# Reading a nanobody interface, mutation by mutation

A tryptophan sits on a helix of our target, a HEAT repeat domain-containing protein from Actinomycetes. Basic residues precede it, and an acidic loop and strand follow. The binder is a 124-residue nanobody.

Target sequence: MISSSRFVLKQDYSVRAVKRLAWDLDWDVVDFRREEAGAFVDIWITYDKRAEIHHVDDEPIGMRYLTVRGEGRDEVTQQIQEKCDLWSHEEARRGLKEAADRSQKLVALYAAALTAPGTQDDDFVGELRMAAMDEDPRVRQAVIIATGYLPWPGLTDLVGKS

Starting nanobody: QVQLQESGGGLVQAGGSLRLSCAASGRTSDIKTTGWFRQAPGKEREFVAAVIWRRGRTYYADSVKGRFTISRDNAKNTVFLQMNSLKPEDTAVYYCAGVDVYSYGGYSDEYDYWGKGTQVTVSS

A model of the two together, with the target as the first chain:
């Protein structure tokens, strides 16, 4: 992913809510046909054309997020963080610890991976290693998938054990 | 709330013209996109045209491009559909619709507010 920031939307932060934000921030819409959409829900561009905002539906993991690129990325980042209902990394890790069922655990796991810092966090690596030994095979599989979002050297042996 | 009222429908011969109006009342600031849809007997409702109120960006179904023009009058909270070179296949009930966000793809489920419709009949 070329020099872009990712902002993971809460499950109940709707597509309509993103469209309303786009209106409030005066982002323009980039038209495309649905068959050409790929994973994109919408593509937005700031009025000054310095930043693009992609609303992505990552269907395989059931997560939606915004990615931002371009010269105006920092200002847009600040606006998104201020106005959107986002997962934080800390919140996602707490959710993973406290999840009541498989569905909550998978959402929290993916949210934690998607929000993880660029620099390796050894405590989170340990949490992923524990989840990789979970009795539930769906959780173990999800850990392998989640490491695909983390360019951390401490995770390479988890990917190799598939 | 928002209420939408269409007018200007009627009977016209092929090759003729009609101008439809969609007047909005109530909380009209909630409308950011206004669209026209139509439904012929025995057919599904289809997209015709839309205008985004900010800067007036417009969209058209391929079947009406070059013949129909959508426009707006912000002071009167009214959207118009100028229909030229009408064909018998344009015969339908025309509905005005509104939504509080951008909408450009012509999907009727994106629109929250709907008028009751106005009949357009184009005779041979």
């Amino acid at each position: 992913m070329i020099s872009s920031s990712r902002f993971v939307l809460k499950q109940d932060y709707s597509v309509r809510a993103v469209k309303r934000l786009a209106w409030d921030l005066d982002w323009d819409v980039v038209d495309f046909r649905r068959e050409e959409a790929g994973a994109f829900v919408d593509i937005w561009i700031t009025y000054d054309k310095r930043a693009e905002i992609h609303h992505v539906d990552d269907e395989p993991i059931g997560m939606r997020y915004l990615t931002v690129r371009g010269e105006g990325r920092d200002e847009v980042t600040q606006q998104i963080q201020e106005k959107c209902d986002l997962w934080s990394h800390e919140e996602a890790r707490r959710g993973l610890k406290e999840a009541a069922d498989r569905s909550q655990k998978l959402v929290a796991l993916y949210a934690a991976a998607l929000t993880a810092p660029g620099t390796q966090d050894d405590d989170f690596v340990g949490e992923l290693r524990m989840a990789a030994m979970d009795e539930d095979p769906r959780v173990r599989q999800a850990v392998i998938i989640a490491t695909g979002y983390l360019p951390w050297p401490g995770l390479t042996d988890l990917v190799g054990k598939s | 709330q928002v209420q939408l009222q269409e007018s200007g429908g009627g009977l016209v011969q092929a090759g003729g013209s009609l101008r439809l109006s969609c007047a909005a009342s109530g909380r009209t600031s909630d409308i950011k996109t206004t669209g026209w849809f139509r439904q012929a007997p025995g057919k599904e409702r289809e997209f015709v045209a839309a205008v985004i109120w900010r800067r007036g960006r417009t969209y058209y179904a391929d079947s009406v491009k070059g013949r129909f023009t959508i426009s707006r009058d912000n002071a009167k909270n009214t959207v118009f559909l100028q229909m030229n070179s009408l064909k018998p296949e344009d015969t339908a009930v025309y509905y005005c619709a509104g939504v509080d966000v951008y909408s450009y793809g012509g999907y009727s489920d994106e629109y929250d507010y709907w008028g009751k419709g106005t009949q357009v009949t184009v005779s041979s």

That tryptophan is the target's Trp23, and all three binding loops of the nanobody (CDR1, CDR2 and CDR3) begin in contact with it. Numbering runs sequentially along each chain, without an antibody scheme. Every structure and outcome here is computed, and none has been checked by experiment. Each design mutates the incumbent, the best nanobody so far.

## 1. R54K and V99T

In CDR2, Arg54 lies against the target's Trp23, hydrogen-bonds to its backbone and forms a salt bridge with target Asp26. In CDR3, Val99 grazes target Arg16. Do R54K and V99T leave affinity intact?

Yes, predicted affinity is about the same, and the starting design stays. Lys54 keeps the hydrogen bond and salt bridge, while Thr99 adds a hydrogen bond to Arg16 for no net gain.

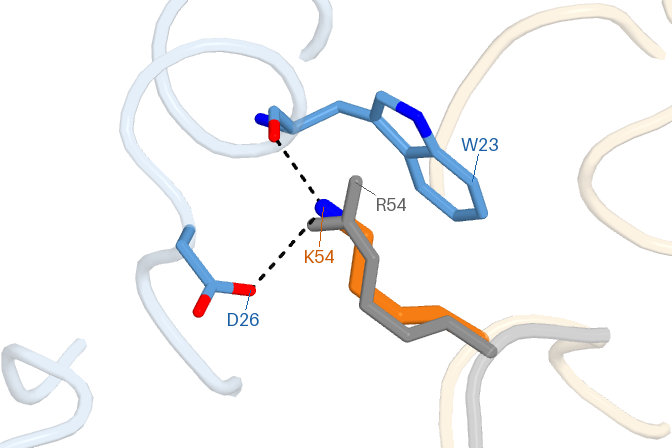
R54K beside Trp23 and Asp26, with the old side chain gray, the new one orange and target residues blue. Throughout, dashed lines are the polar contacts of just the one model drawn; a bond that most other predictions lack is treated as absent in the text.

## 2. R55K and Y107F

Arg55 in CDR2 pairs with the target's Asp26 and rests against its Tyr47. Tyr107 in CDR3 has no steady partner. Are R55K and Y107F expected to increase affinity?

No, a large decrease is expected. The nanobody can no longer be placed reliably on the target. Both mutations are chemically mild, and their effects cannot be separated here.

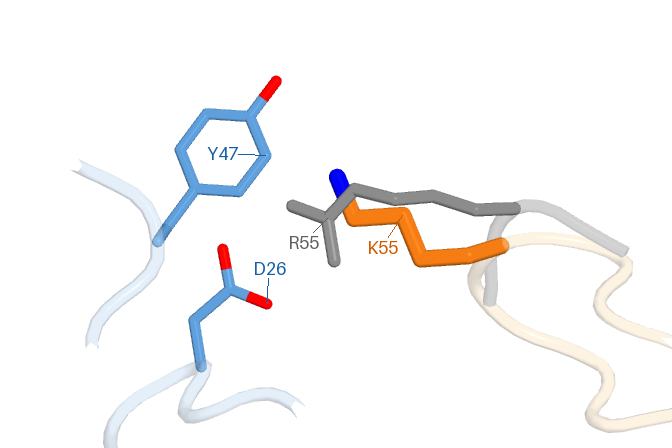
R55K, laid onto the earlier design's pose, with target Asp26 and Tyr47.

## 3. R55G and Y104S

R55G removes the side chain that meets target Asp26 and Tyr47, and Y104S removes a CDR3 ring lying on target Val29. Does this variant lose affinity?

Yes, predicted affinity falls sharply, and no convincing bound arrangement emerges. Lost charge pairing, lost ring packing or both could be responsible.

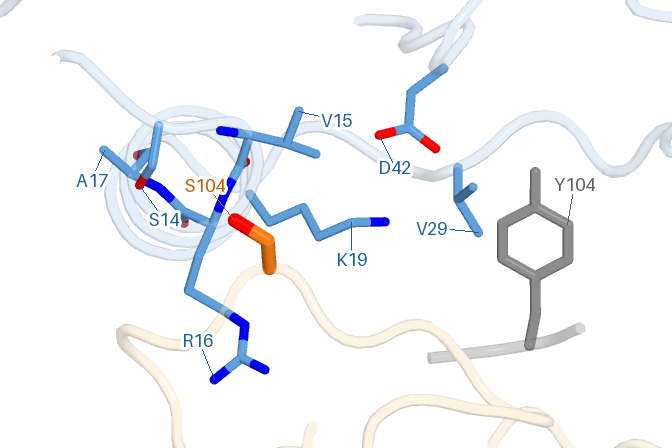
Y104S, laid onto the earlier design's pose, with target Ser14, Val15, Arg16, Ala17, Lys19, Val29 and Asp42.

## 4. Y104F

Y104F takes only the hydroxyl from the ring on target Val29. Going by the prediction, can I order it without losing binding?

Yes, binding is predicted to improve, and this becomes the incumbent. Phe104 keeps Val29 and also reaches the target's Phe32 and Trp44. These nonpolar strand residues probably welcome a ring with no hydroxyl to bury.

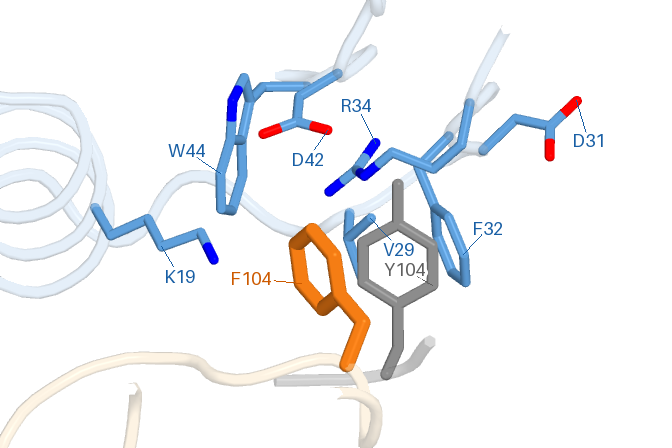
Y104F among target Lys19, Val29, Asp31, Phe32, Arg34, Asp42 and Trp44.

## 5. R54K

The new incumbent's Arg54 still engages target Trp23 and Asp26. Does R54K alone leave affinity intact?

No, predicted affinity drops. Lysine makes the same kinds of contact as arginine did, so the contacts do not explain the loss.

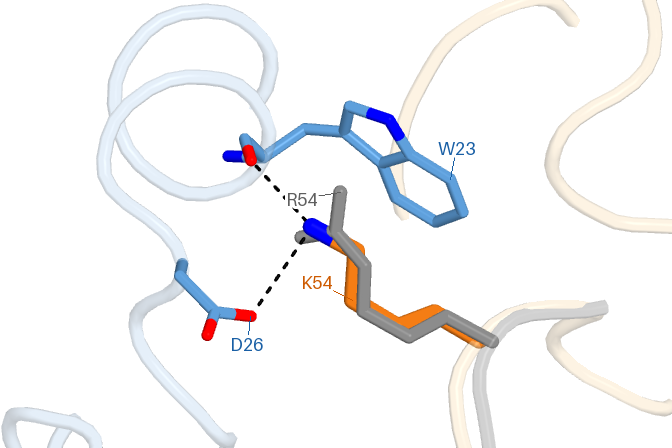
R54K with target Trp23 and Asp26.

## 6. Y102W

Tyr102 in CDR3 nestles against the target's Ala22, Trp23 and Trp44 and hydrogen-bonds to the backbone of its Trp27. Is Y102W expected to increase affinity?

No, a steep decrease is expected. Trp102 keeps the packing partners but loses the hydrogen bond. Its double ring may simply be too bulky to sit well between helix and strand.

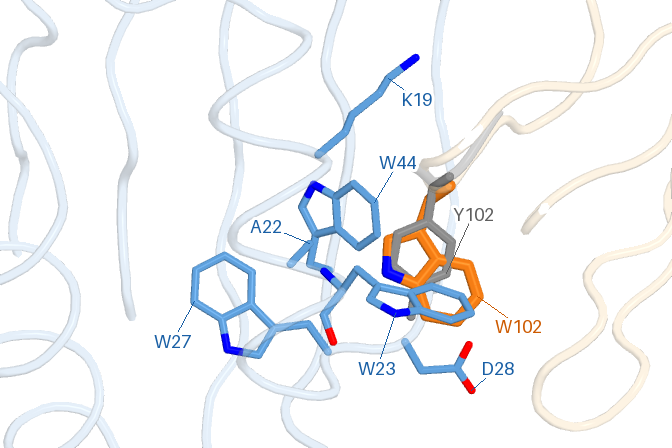
Y102W among target Lys19, Ala22, Trp23, Trp27, Asp28 and Trp44.

## 7. R55G and F104Y

Binder Arg55 holds target Asp26 and Tyr47, while binder Phe104 touches target Val29, Phe32 and Trp44. Does the variant with R55G and F104Y lose affinity?

Yes, the predicted loss is large, with no reliable docking. Because F104Y restores the original tyrosine, this is the starting nanobody with only R55G added. The start has a defined interface, which points to the missing arginine as the cause.

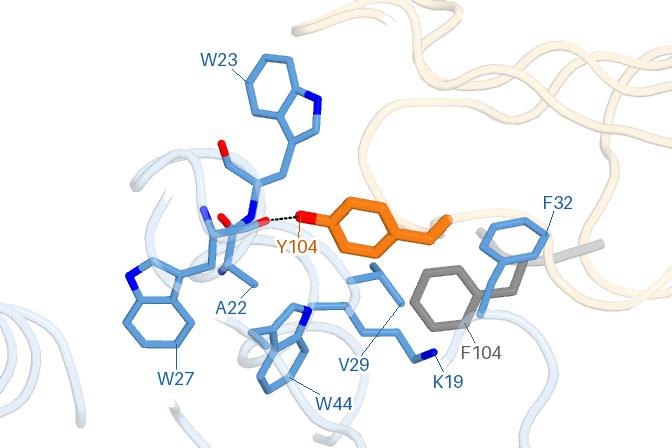
F104Y with target Lys19, Ala22, Trp23, Trp27, Val29, Phe32 and Trp44.

## 8. S108P

Ser108 in CDR3 makes no lasting contact with the target. Can I order S108P and expect to keep binding?

Yes, binding is predicted to hold steady, though without a gain the mutation is not kept. Proline also stays clear of the target, and the loop apparently tolerates its stiffer backbone.

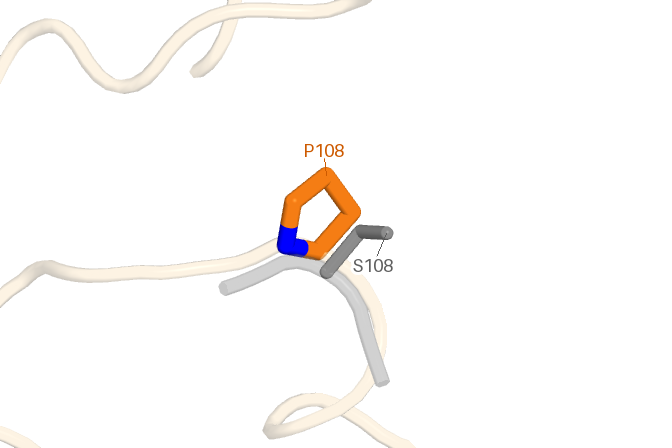
S108P, with no target residue close enough to draw.

## 9. Y59V

In the incumbent, Tyr59 of CDR2 leans on target Phe32. Does Y59V leave affinity intact?

No, predicted affinity drops a long way. Val59 has no steady target contact, probably because it is too short to replace the ring. The tyrosine may also help support the nanobody's own loops.

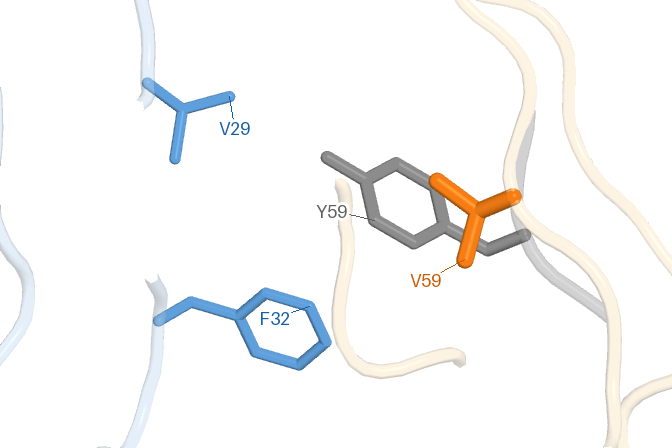
Y59V near target Val29 and Phe32.

## 10. R54D and R57I

Binder Arg54 meets target Trp23 and Asp26. Its CDR2 neighbor Arg57 pairs with target Asp28 and both touches target Val29 and hydrogen-bonds to its backbone. Are R54D and R57I expected to increase affinity?

No, a large decrease is expected, and the nanobody's placement becomes uncertain. Reversing one positive charge and deleting another probably spoils the match to this acidic patch, though neither mutation is isolated.

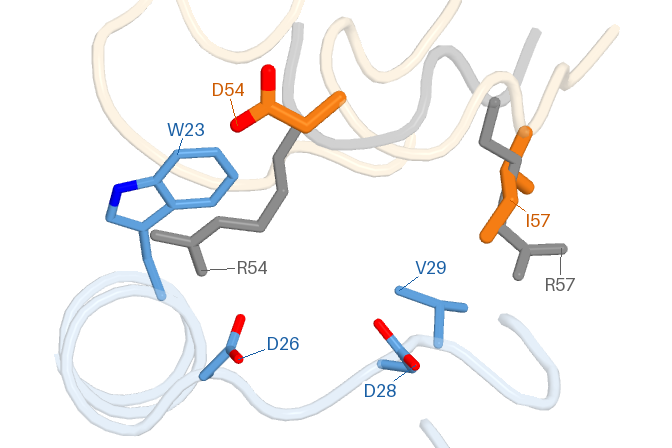
R57I and R54D with target Trp23, Asp26, Asp28 and Val29.

## 11. R55I and D109Q

Binder Arg55 contacts target Asp26 and Tyr47, whereas Asp109 in CDR3 only brushes target Arg16. Does the variant with R55I and D109Q lose affinity?

Yes, much of its predicted affinity is lost, and it finds no dependable position. Isoleucine cannot form a salt bridge, which fits the earlier losses involving position 55, but D109Q may contribute.

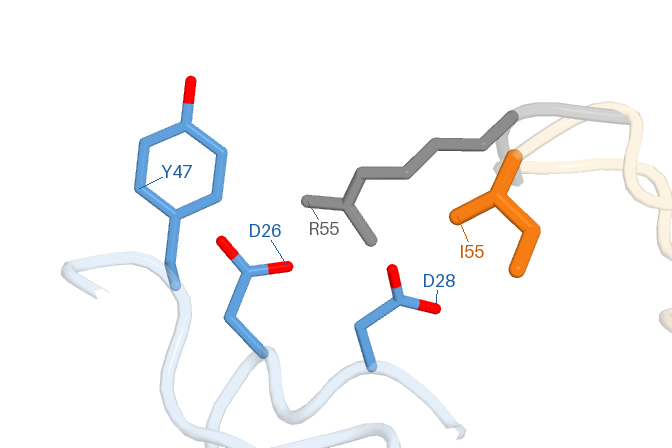
R55I with target Asp26, Asp28 and Tyr47.

## 12. D112E

Asp112 in CDR3 forms a salt bridge with Arg16 on the target's helix. Can I order D112E without a predicted loss of binding?

No, computed binding weakens. Glu112 keeps the bridge, so the contacts offer no explanation, although the longer side chain might fit less comfortably.

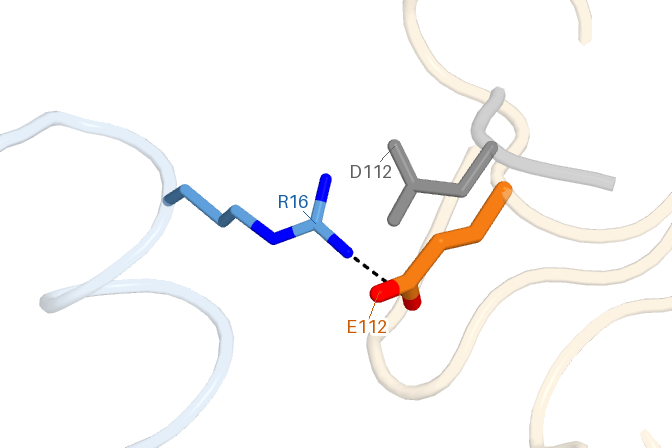
D112E beside target Arg16.

## 13. I31V and Y102I

Ile31 in CDR1 has no steady target contact. Binder Tyr102 touches target Ala22, Trp23 and Trp44 and bonds to the backbone of target Trp27. Do I31V and Y102I leave affinity intact?

Predicted affinity actually increases, and both mutations join the incumbent. Val31 remains off the interface, while Ile102 sits against target Trp23, Val29 and Trp44 without the hydrogen bond. Elsewhere, binder Phe104 gains target Asp31, and binder Ile52, Tyr59 and Val101 let go of target Trp23, Phe32 and Arg20, respectively.

A compact nonpolar fit at 102 is the likelier source of the gain, though I31V cannot be excluded. The hydrogen bond appears dispensable, which supports bulk as the trouble with Y102W.

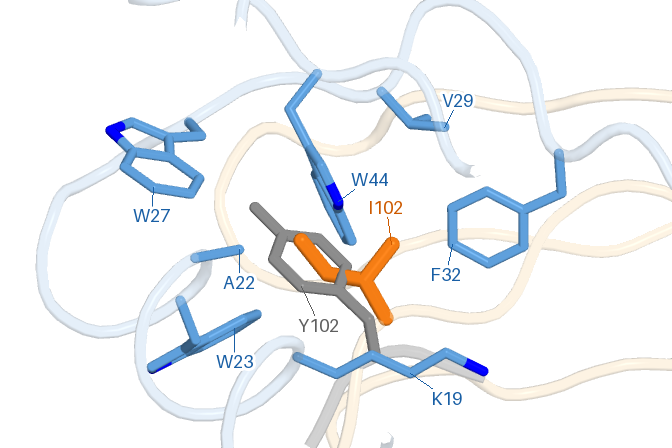
Y102I among target Lys19, Ala22, Trp23, Trp27, Val29, Phe32 and Trp44.

## 14. R55E

Binder Arg55 still bridges to target Asp26 and lies on target Tyr47. Is R55E expected to increase affinity?

No, a large decrease is expected. Glu55 loses those contacts and puts a negative charge near target Asp28, where repulsion is likely. Binder Val101 regains target Arg20, and binder Phe104 leaves target Asp31. This single mutation is direct support for the importance of position 55.

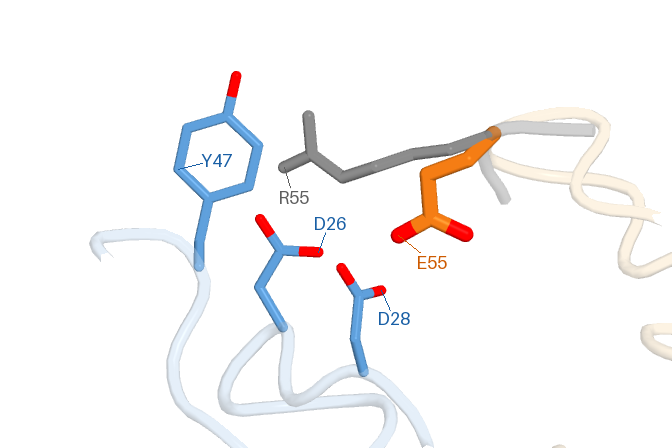
R55E with target Asp26, Asp28 and Tyr47.

## 15. Y107E

In this incumbent, Tyr107 of CDR3 rests against target Arg34. Does the Y107E variant lose affinity?

Yes, a loss is predicted. Glutamate could in principle pair with arginine, but Glu107 finds no steady partner, suggesting that a broad ring serves better here. Other contacts shift too: binder Ile102 trades target Val29 for Ala22, binder Phe104 loses target Asp31, and binder Tyr59 and Val101 pick up target Val29 and Arg20, respectively.

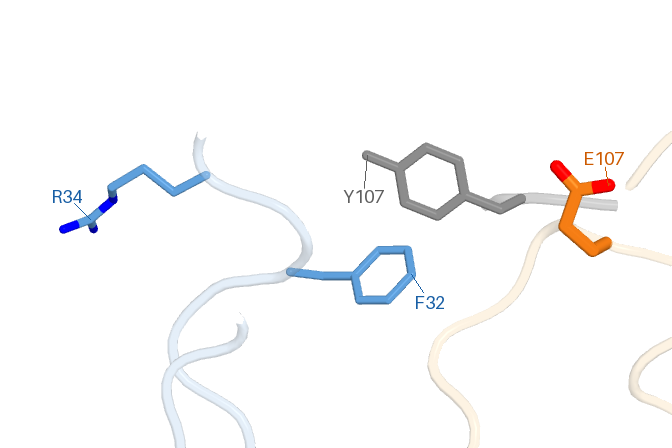
Y107E near target Phe32 and Arg34.

## 16. K32R

Lys32 in CDR1 lies along target Trp23. Can I order K32R and expect to keep binding?

Yes, predicted binding holds steady, and the incumbent stays. Arg32 makes the same contact, so either long, positive side chain seems able to cover the ring.

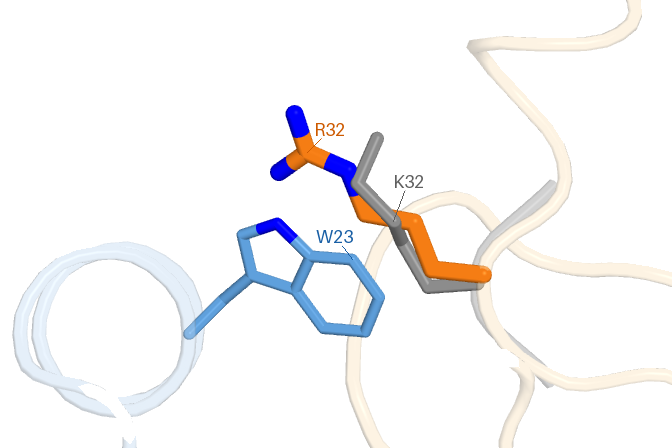
K32R beside target Trp23.

## 17. W53L and I102V

Trp53 in CDR2 skims target Trp23, and binder Ile102 touches target Trp23, Val29 and Trp44. Do W53L and I102V leave affinity intact?

No, predicted affinity drops. Leu53 has no steady contact and Val102 no longer reaches Val29, although binder Val101 regains target Arg20. Valine may underfill the space at 102, but losing the large ring at 53 could matter too.

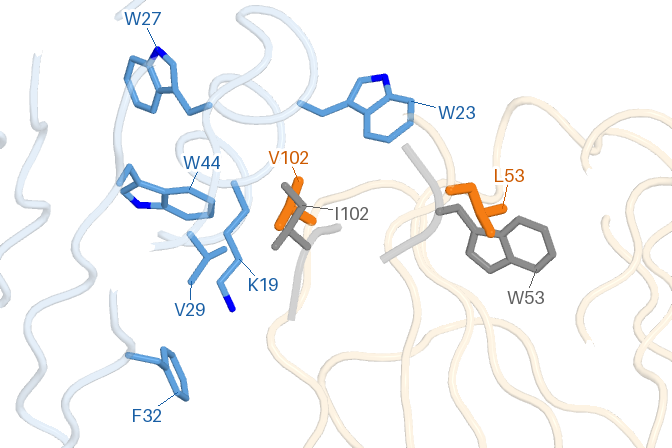
I102V and W53L with target Lys19, Trp23, Trp27, Val29, Phe32 and Trp44.

## 18. R54K

Binder Arg54 retains its contacts with target Trp23 and Asp26, now in a nanobody carrying I31V and Y102I. Is R54K expected to increase affinity here?

No, little change is expected, and the incumbent stays. Lys54 keeps its packing and backbone hydrogen bond with Trp23 but loses the salt bridge. Design 5 keeps that bridge yet falls behind its incumbent, so the bridge alone does not explain how lysine fares.

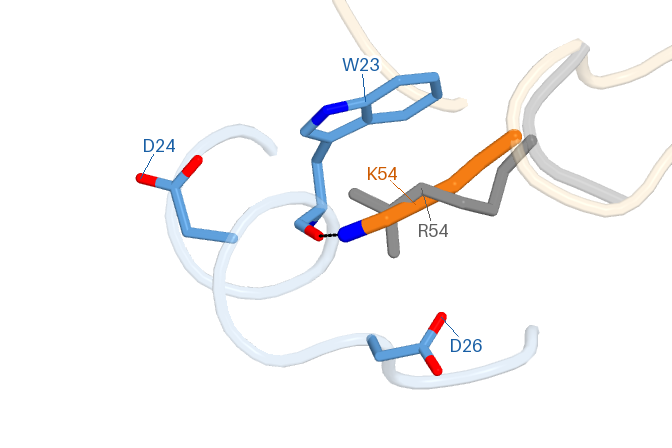
R54K with target Trp23, Asp24 and Asp26.

## What this target wants from a binder

The best overall is design 13, which carries I31V, Y102I and Y104F. Its predicted binding is far better than the start's, and its interface is modelled with confidence.

Final nanobody: QVQLQESGGGLVQAGGSLRLSCAASGRTSDVKTTGWFRQAPGKEREFVAAVIWRRGRTYYADSVKGRFTISRDNAKNTVFLQMNSLKPEDTAVYYCAGVDVISFGGYSDEYDYWGKGTQVTVSS

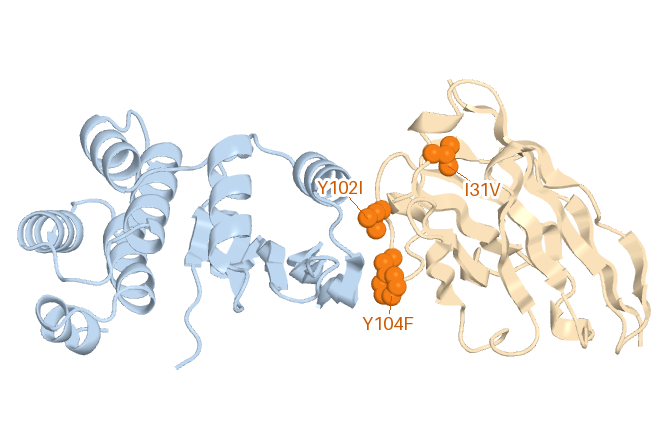
The whole final complex, with the target pale blue, the binder pale orange and side chains that differ from the start as orange spheres.

The predictions favor a nonpolar center in CDR3, with Ile102 against the target's Trp23, Val29 and Trp44, and Phe104 against its Val29, Asp31 and Phe32. Phenylalanine beats tyrosine at 104 on its own, while isoleucine's gain at 102 comes only in company with I31V.

They also favor positive charge in CDR2, facing target Asp26 and Asp28. Binder Arg55 has the strongest case, since every design that replaces it does far worse. Arginine is the safer choice at 54 and 57 too, although lysine at 54 is sometimes tolerated. At binder position 32, either lysine or arginine suits target Trp23.

The target's basic residues are met by acids in CDR3: Asp100 and Asp112 pair with target Arg16, and Glu110 with target Lys19 and Arg34. Of these acids, only Asp112 is varied, and it does better than glutamate.

The predictions argue against negative charge facing the acidic patch, tryptophan at 102, valine in place of Tyr59 and glutamate in place of Tyr107.